Biochemist: Which surface does the binder cover? The target is a DUF721 domain-containing protein from Bacteria candidate phyla, and the binder is a nanobody, numbered sequentially along its chain.

Target sequence: MWDSIQNLLPKAAGKYNFAKALKAIEICKQYKKIAGETLPPAAAESTFPKSYKDAVLTLGALNSAWAQQLQMNKHRIHRALAEKFGSRAIKKIKIEITENMPGEHHAENTEI

Starting nanobody: EVQLVESGGGLVQAGGSLRLSCVASGIPLGNRILAWYRQPPGNERDWVATIYGEFYLEADSVKGRFTVSRDNAKNTLYLQMNSLEPEDTATYYCWDFESQIWGQGTLVTVSS

A model of the two together, with the target as the first chain:
Amino acid sequence: MWDSIQNLLPKAAGKYNFAKALKAIEICKQYKKIAGETLPPAAAESTFPKSYKDAVLTLGALNSAWAQQLQMNKHRIHRALAEKFGSRAIKKIKIEITENMPGEHHAENTEI
Amino acid sequence: EVQLVESGGGLVQAGGSLRLSCVASGIPLGNRILAWYRQPPGNERDWVATIYGEFYLEADSVKGRFTVSRDNAKNTLYLQMNSLEPEDTATYYCWDFESQIWGQGTLVTVSS
């Protein structure tokens, strides 16, 4: 699915970085959908995708209680993401406590 | 017909700021996948940033200095450029993924 997007990339330089950015953004959008379906509304609103880099999805939580909600649902979240993006897309989900929600969700994708 | 028109470029001193606009016609921007690219003098176009829905991601070279936003009421994509460096000198283009259309570009020159 995401492999076929390469045929739609611009002909200019930087095609690889654009494709990686789009994948990271789409994974983050899918997390928000899964969280709404899997977590209680308050938990879904108090957690967010922090970054996606080198097949590691980092999720942020506003406090330890919301981080525990993520941990309890980690396998369900991982499975749902793998069903959409393939088993190689997410090698690990990291959960971090972050004091403030970002104003806009920011996906990060870094080339190696 | 789909058209994208960039504006807001100009001459600015290092450390300064500029906001570029990309006004779309023929399509509502909505939740479209949109990108900023730049072409430094004598070089190929390079990816700068992508926005999709509420999420955006920028290239490492501009991380923390450039932000992307969208005003759907004005059908306009923005690139806010802060802490500009001479290396940011380029013609900046907006690009729409679905239509594959480029704008005509706006020149940004950053002097030391």

Structural biologist: Mainly a helical face, where the target's hydrophobic F18, A21, L22 and I25 lead on to the charged E26, K29 and K32. The nanobody also reaches segments near both ends of the target chain. Everything we say about binding, structures and outcomes alike, is computed rather than measured.

Biochemist: Take G53→Y in CDR2. The glycine only grazes the target's K29.

Structural biologist: The variant is a poorer predicted binder and cannot be placed reliably. The loop may need glycine's flexibility or lack room for a ring. The starting design remains the parent sequence.

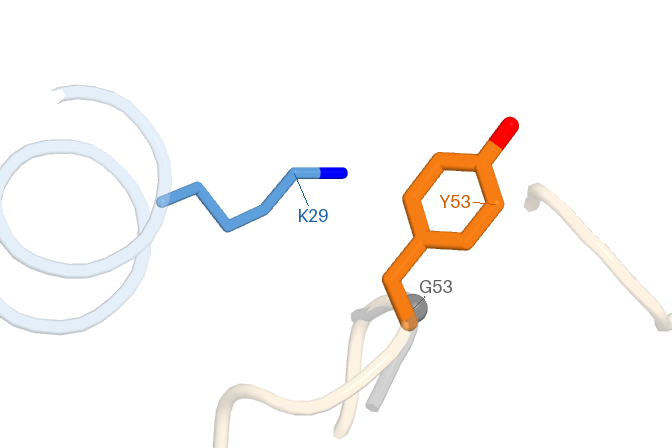
G53→Y overlaid on the earlier pose near K29, with the old side chain gray, the new one orange and target residues blue. In every panel, a dashed line is a polar contact in that particular model; the text counts only contacts that most of the models share.

Biochemist: What about Y52→H + L57→V, also in CDR2? The tyrosine lies against the target's L22, I25 and K29, the leucine against A21, I25 and E108.

Structural biologist: This pair is more likely to bind, by the model, and becomes the parent sequence. H52 hydrogen-bonds to the target's E26 and still meets K29, while V57 keeps A21 and I25. A polar ring plausibly suits the charged edge of the patch, though either mutation could be responsible.

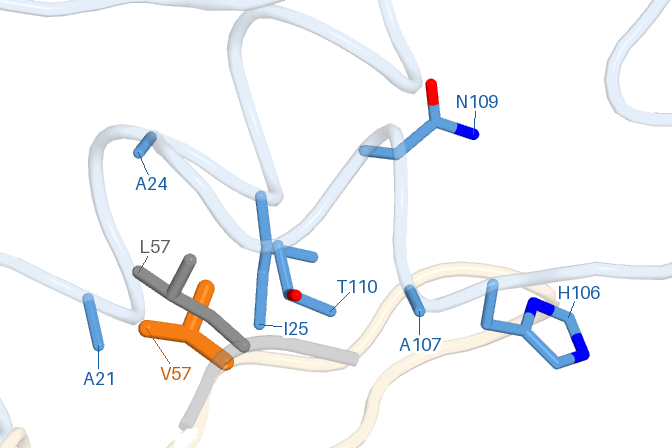
L57→V with the target's A21, A24 and I25.

Biochemist: And I33→V in CDR1? In this parent sequence, the isoleucine touches the target's L22.

Structural biologist: That gives a better predicted binder, and we carry it forward. Valine meets both F18 and L22. Elsewhere, the binder's I51 gains the target's A107, and its E54 forms a backbone hydrogen bond with E108. The shorter side chain may let the surfaces settle together.

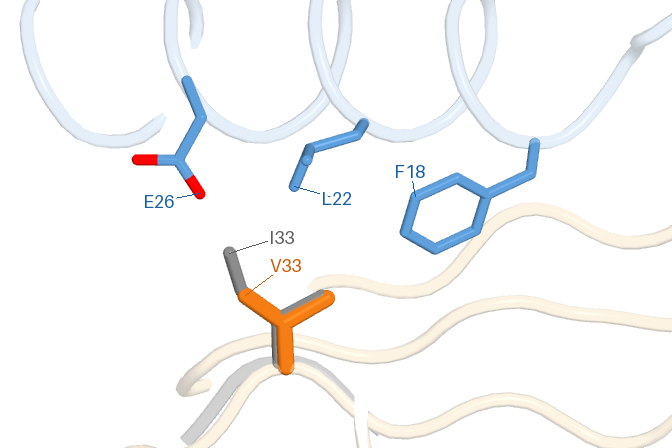
I33→V with the target's F18, L22 and E26.

Biochemist: The binder's F55, in CDR2, sits among the target's I25, C28, K29, K32, P49 and E108. How does F55→Y fare?

Structural biologist: By the model it is less likely to bind, so F55 stays. Tyrosine keeps those neighbors except E108. Its hydroxyl may be costly to bury without a hydrogen-bond partner.

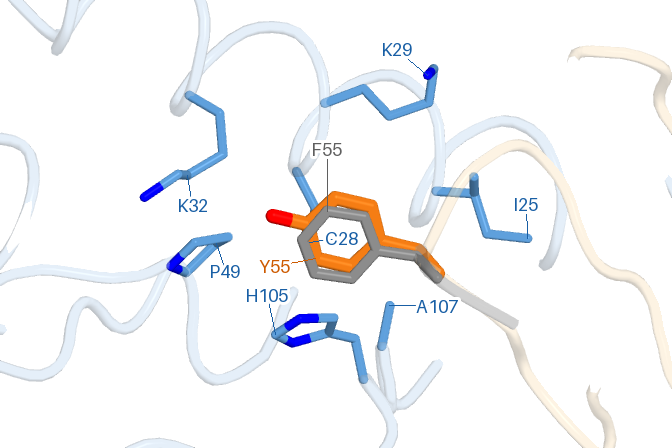
F55→Y with the target's I25, C28, K29, K32 and P49.

Biochemist: What of T50→M? This CDR2 threonine rests on the target's F18 and I25.

Structural biologist: It is a far poorer predicted binder and is dropped. Methionine adds A21 and L22, but the binder's V33 loses F18, and the I51 contact and E54 backbone bond disappear. The longer side chain probably props the surfaces apart.

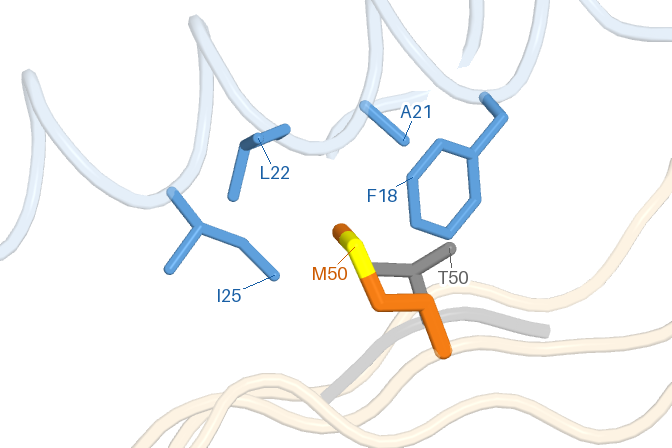
T50→M with the target's F18, A21, L22 and I25.

Biochemist: Consider V33→W, where valine contacts the target's F18 and L22.

Structural biologist: The model makes this variant far less likely to bind and finds no dependable placement for it. The indole ring is presumably too bulky for this space. We keep valine.

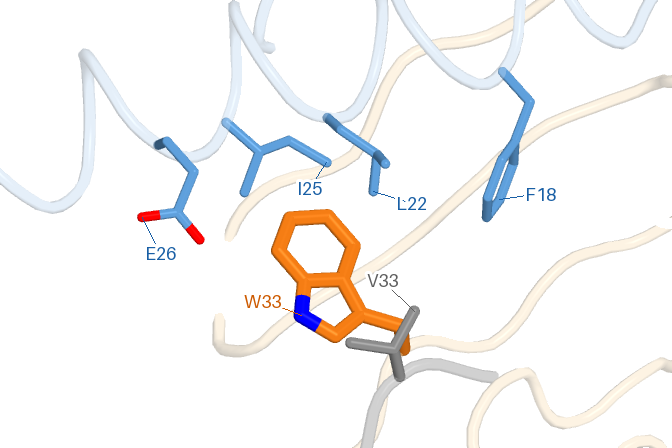
V33→W with the target's F18, L22, I25 and E26.

Biochemist: And F55→Y + F97→E? F55 has the neighbors we described, and F97, in CDR3, touches the target's I5, L8 and F18.

Structural biologist: Together they make a poorer predicted binder, and neither is kept. Y55 lacks the K32 and E108 contacts, E97 only brushes F18, and the backbone bonds to the target's E108 go. Glutamate seems ill suited to hydrophobic neighbors, but F55→Y is unfavorable alone, so its share is unclear.

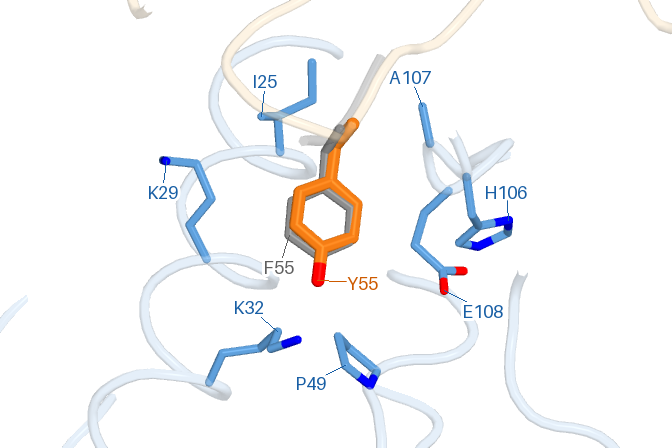
F55→Y with the target's I25, K29, K32 and P49.

Biochemist: How about Y56→F + E58→V in CDR2? Y56 lies along the target's A107, E108 and N109, with backbone bonds to E108 and T110. E58 hydrogen-bonds to N109.

Structural biologist: This is a far better predicted binder and our new parent sequence. The target's tail shifts register: F56 lies along N109, T110 and E111, with backbone bonds to T110 and I112, while V58 just skims E111. The binder's I51 and G53 now meet N109, and the E54 backbone pairs with T110. The tail may fit CDR2 better this way, though I cannot credit either mutation separately.

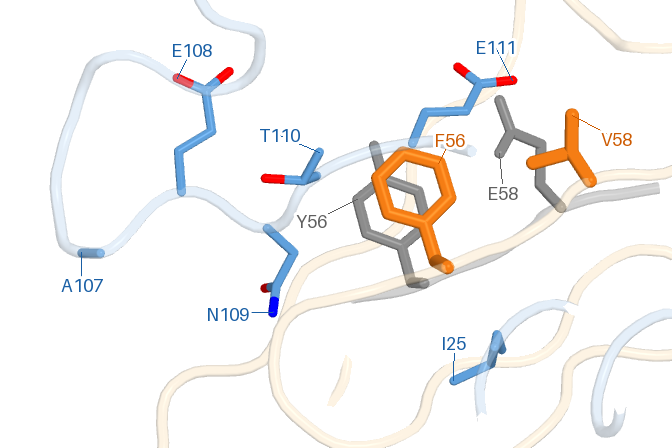
Y56→F + E58→V with the target's I25 and tail residues A107 to E111.

Biochemist: Then V33→A + V58→T? V33 sits against the target's F18 and L22, and V58 has that light contact with E111.

Structural biologist: The pair is far less likely to bind, by the model, and both valines stay. A33 hardly reaches F18 and L22, T58 has no consistent partner, and the nanobody shifts, losing the I51 and G53 contacts with the target's N109. Alanine may underfill its space, although threonine could contribute too.

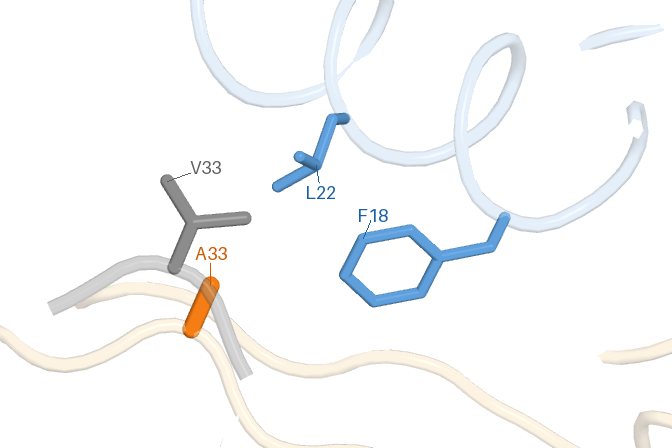
V33→A with the target's F18 and L22.

Biochemist: What happens with A35→M + H52→W? A35, in CDR1, touches the target's F18, while H52 bonds to E26 and lies against K29.

Structural biologist: We get a far poorer predicted binder and discard it. M35 meets L22 instead, and W52 spreads over the target's W2, I25, E26 and K29 without the hydrogen bond. The binder's V33, T50 and W95 all lose F18, suggesting that the combined bulk disrupts the packing around it.

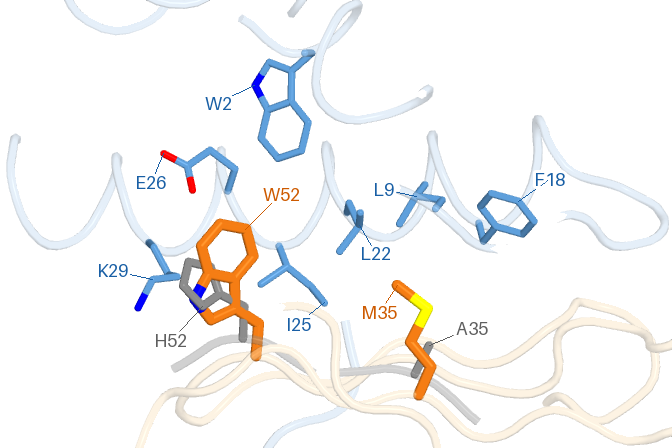
A35→M + H52→W with the target's W2, F18, L22, I25, E26 and K29.

Biochemist: And I51→P? That CDR2 isoleucine rests against the target's N109.

Structural biologist: Binding is less likely, by the model, so isoleucine stays. Proline only grazes I25, and the binder's T50 loses I25. New contacts, including a salt bridge from the binder's D60 to the target's K53, apparently do not compensate. Proline may distort the backbone here.

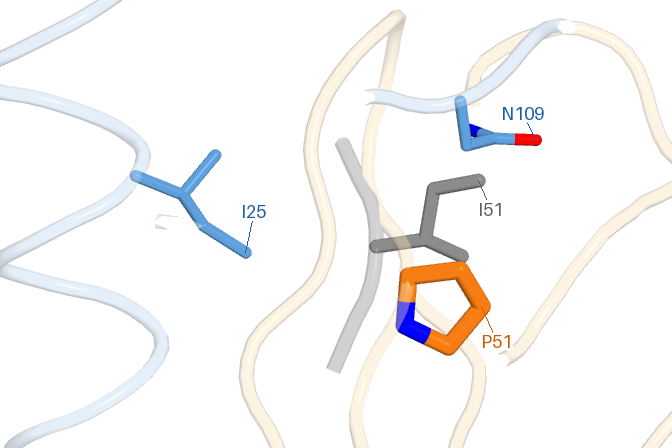
I51→P with the target's I25 and N109.

Biochemist: F55 now contacts the target's I25, C28, K29, K32, P49, T110 and I112. What does F55→N do?

Structural biologist: It yields a far poorer predicted binder with no trustworthy pose, and is set aside. A small polar amide probably cannot replace a ring that bridges the helix and the tail.

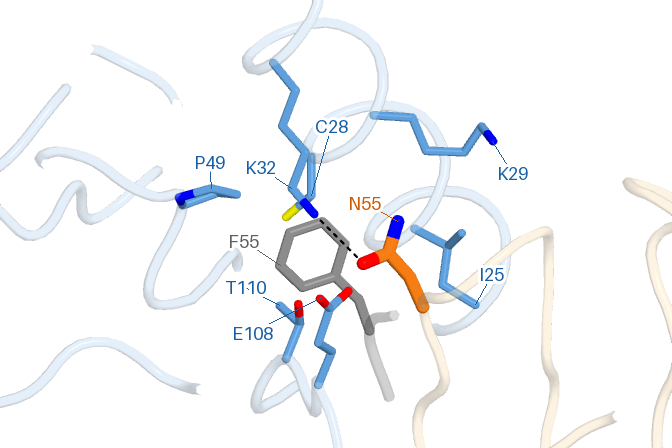
F55→N with the target's I25, C28, K29, K32, P49 and T110.

Biochemist: What about T50→Y, at the threonine touching the target's F18 and I25?

Structural biologist: By the model, this variant is far less likely to bind, and its position on the target is uncertain. As with methionine, the likely problem is too little room. T50 stays.

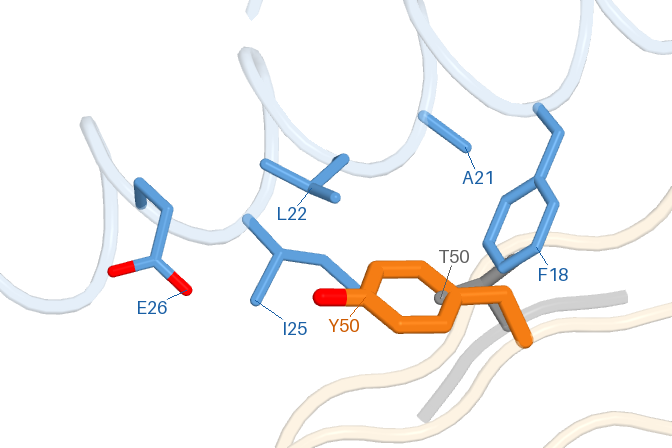
T50→Y with the target's F18, A21, L22, I25 and E26.

Biochemist: Take N31→V + H52→I. N31, in CDR1, brushes the target's K29, and H52 engages E26 and K29.

Structural biologist: The result is a far poorer predicted binder, which we leave behind. V31 makes no lasting contact, I52 meets L22 and I25 instead, and the binder's T50 loses I25. Giving up the E26 hydrogen bond may matter, but the two mutations are not separated.

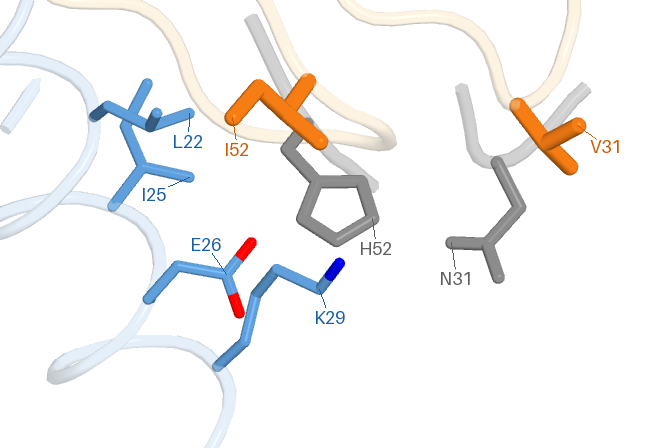
N31→V + H52→I with the target's L22, I25, E26 and K29.

Biochemist: And E54→Q in CDR2? The glutamate has a salt bridge to the target's K32 and a backbone bond to T110.

Structural biologist: The model rates it far less likely to bind, so E54 remains. Glutamine makes only glancing contact with K32, A107 and E108. Since the shapes are similar, the negative charge probably matters, perhaps also steadying the loop against the tail.

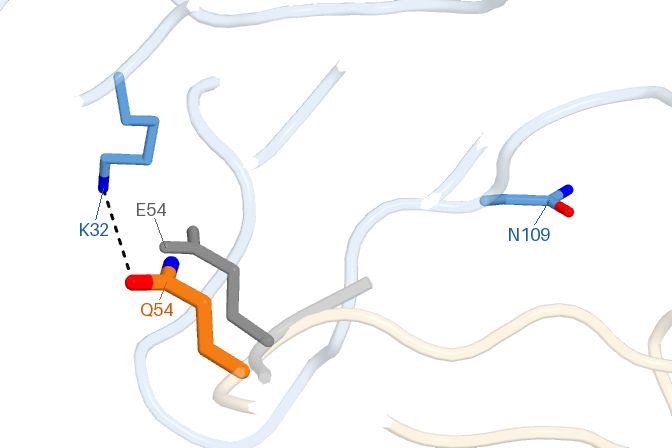
E54→Q with the target's K32 and N109.

Biochemist: How does F55→Y + V57→Y fare? F55 spans helix and tail, and V57 touches the target's A21, I25 and I112.

Structural biologist: It is a far poorer predicted binder and is not adopted. Y55 loses K32, T110 and I112. Y57 keeps valine's partners, adds A24 and hydrogen-bonds to the backbone of the target's Y52. The larger ring might displace its neighbor, but tyrosine at 55 is already unfavorable alone.

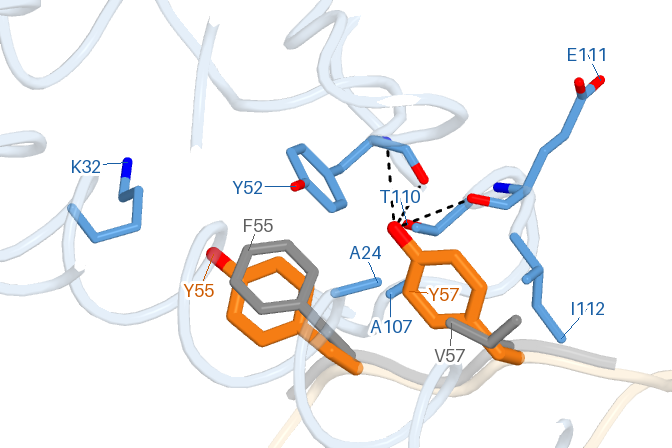
F55→Y + V57→Y with the target's A24, K32, Y52, T110 and I112.

Biochemist: What about H52→R, replacing the histidine that bonds to the target's E26 and rests on K29?

Structural biologist: It is about as likely to bind, by the model, and the parent sequence stands. Arginine forms a salt bridge with E26 but brings positive charge close to K29, so attraction and repulsion may cancel. The binder's W102 also loses the target's P10.

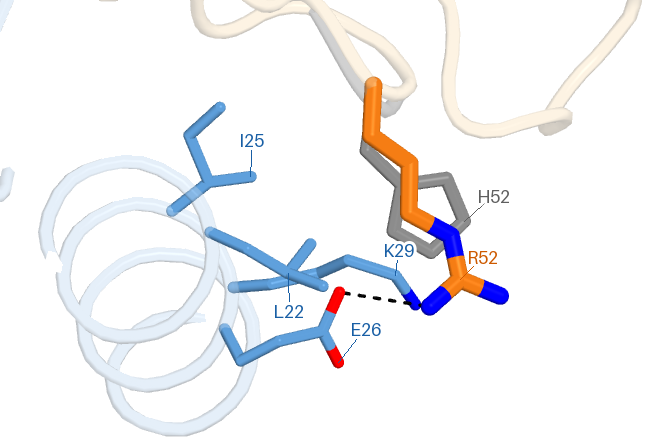
H52→R with the target's L22, I25, E26 and K29.

Biochemist: Which design is best overall?

Structural biologist: The one carrying I33→V + Y52→H + Y56→F + L57→V + E58→V. It is a far better predicted binder than the start, with a confidently modelled interface.

Final nanobody: EVQLVESGGGLVQAGGSLRLSCVASGIPLGNRVLAWYRQPPGNERDWVATIHGEFFVVADSVKGRFTVSRDNAKNTLYLQMNSLEPEDTATYYCWDFESQIWGQGTLVTVSS

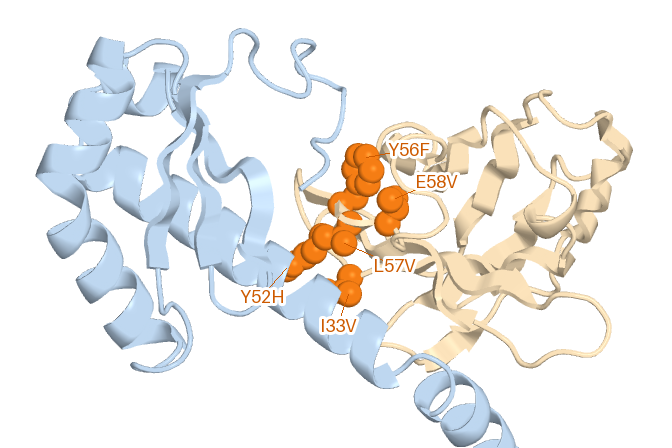
The whole final complex, with the target pale blue, the binder pale orange and side chains that differ from the start as orange spheres.

Biochemist: So what does this target want from a binder?

Structural biologist: The predictions favor a close fit over its F18, A21, L22 and I25. Compact binder residues, V33, A35, T50 and V57, cover that patch alongside the aromatic W47, W95 and F97. At the charged edge, they favor histidine or arginine at 52 for the target's E26, and glutamate at 54 for K32. Phenylalanine at 55 links helix and tail, while I51, G53 and F56, in a design that also has V58, hold the stretch from N109 to I112, largely through backbone hydrogen bonds.

The predictions argue against bulk at 33, 50 and 53, proline at 51, a neutral amide at 54, and tyrosine or asparagine at 55. Alanine at 33, glutamate at 97, and larger residues at 35 and 57 are doubtful, though seen only in combinations. Extra contacts at one position appear to be of little use when they cost the fit around the target's F18 or along its tail.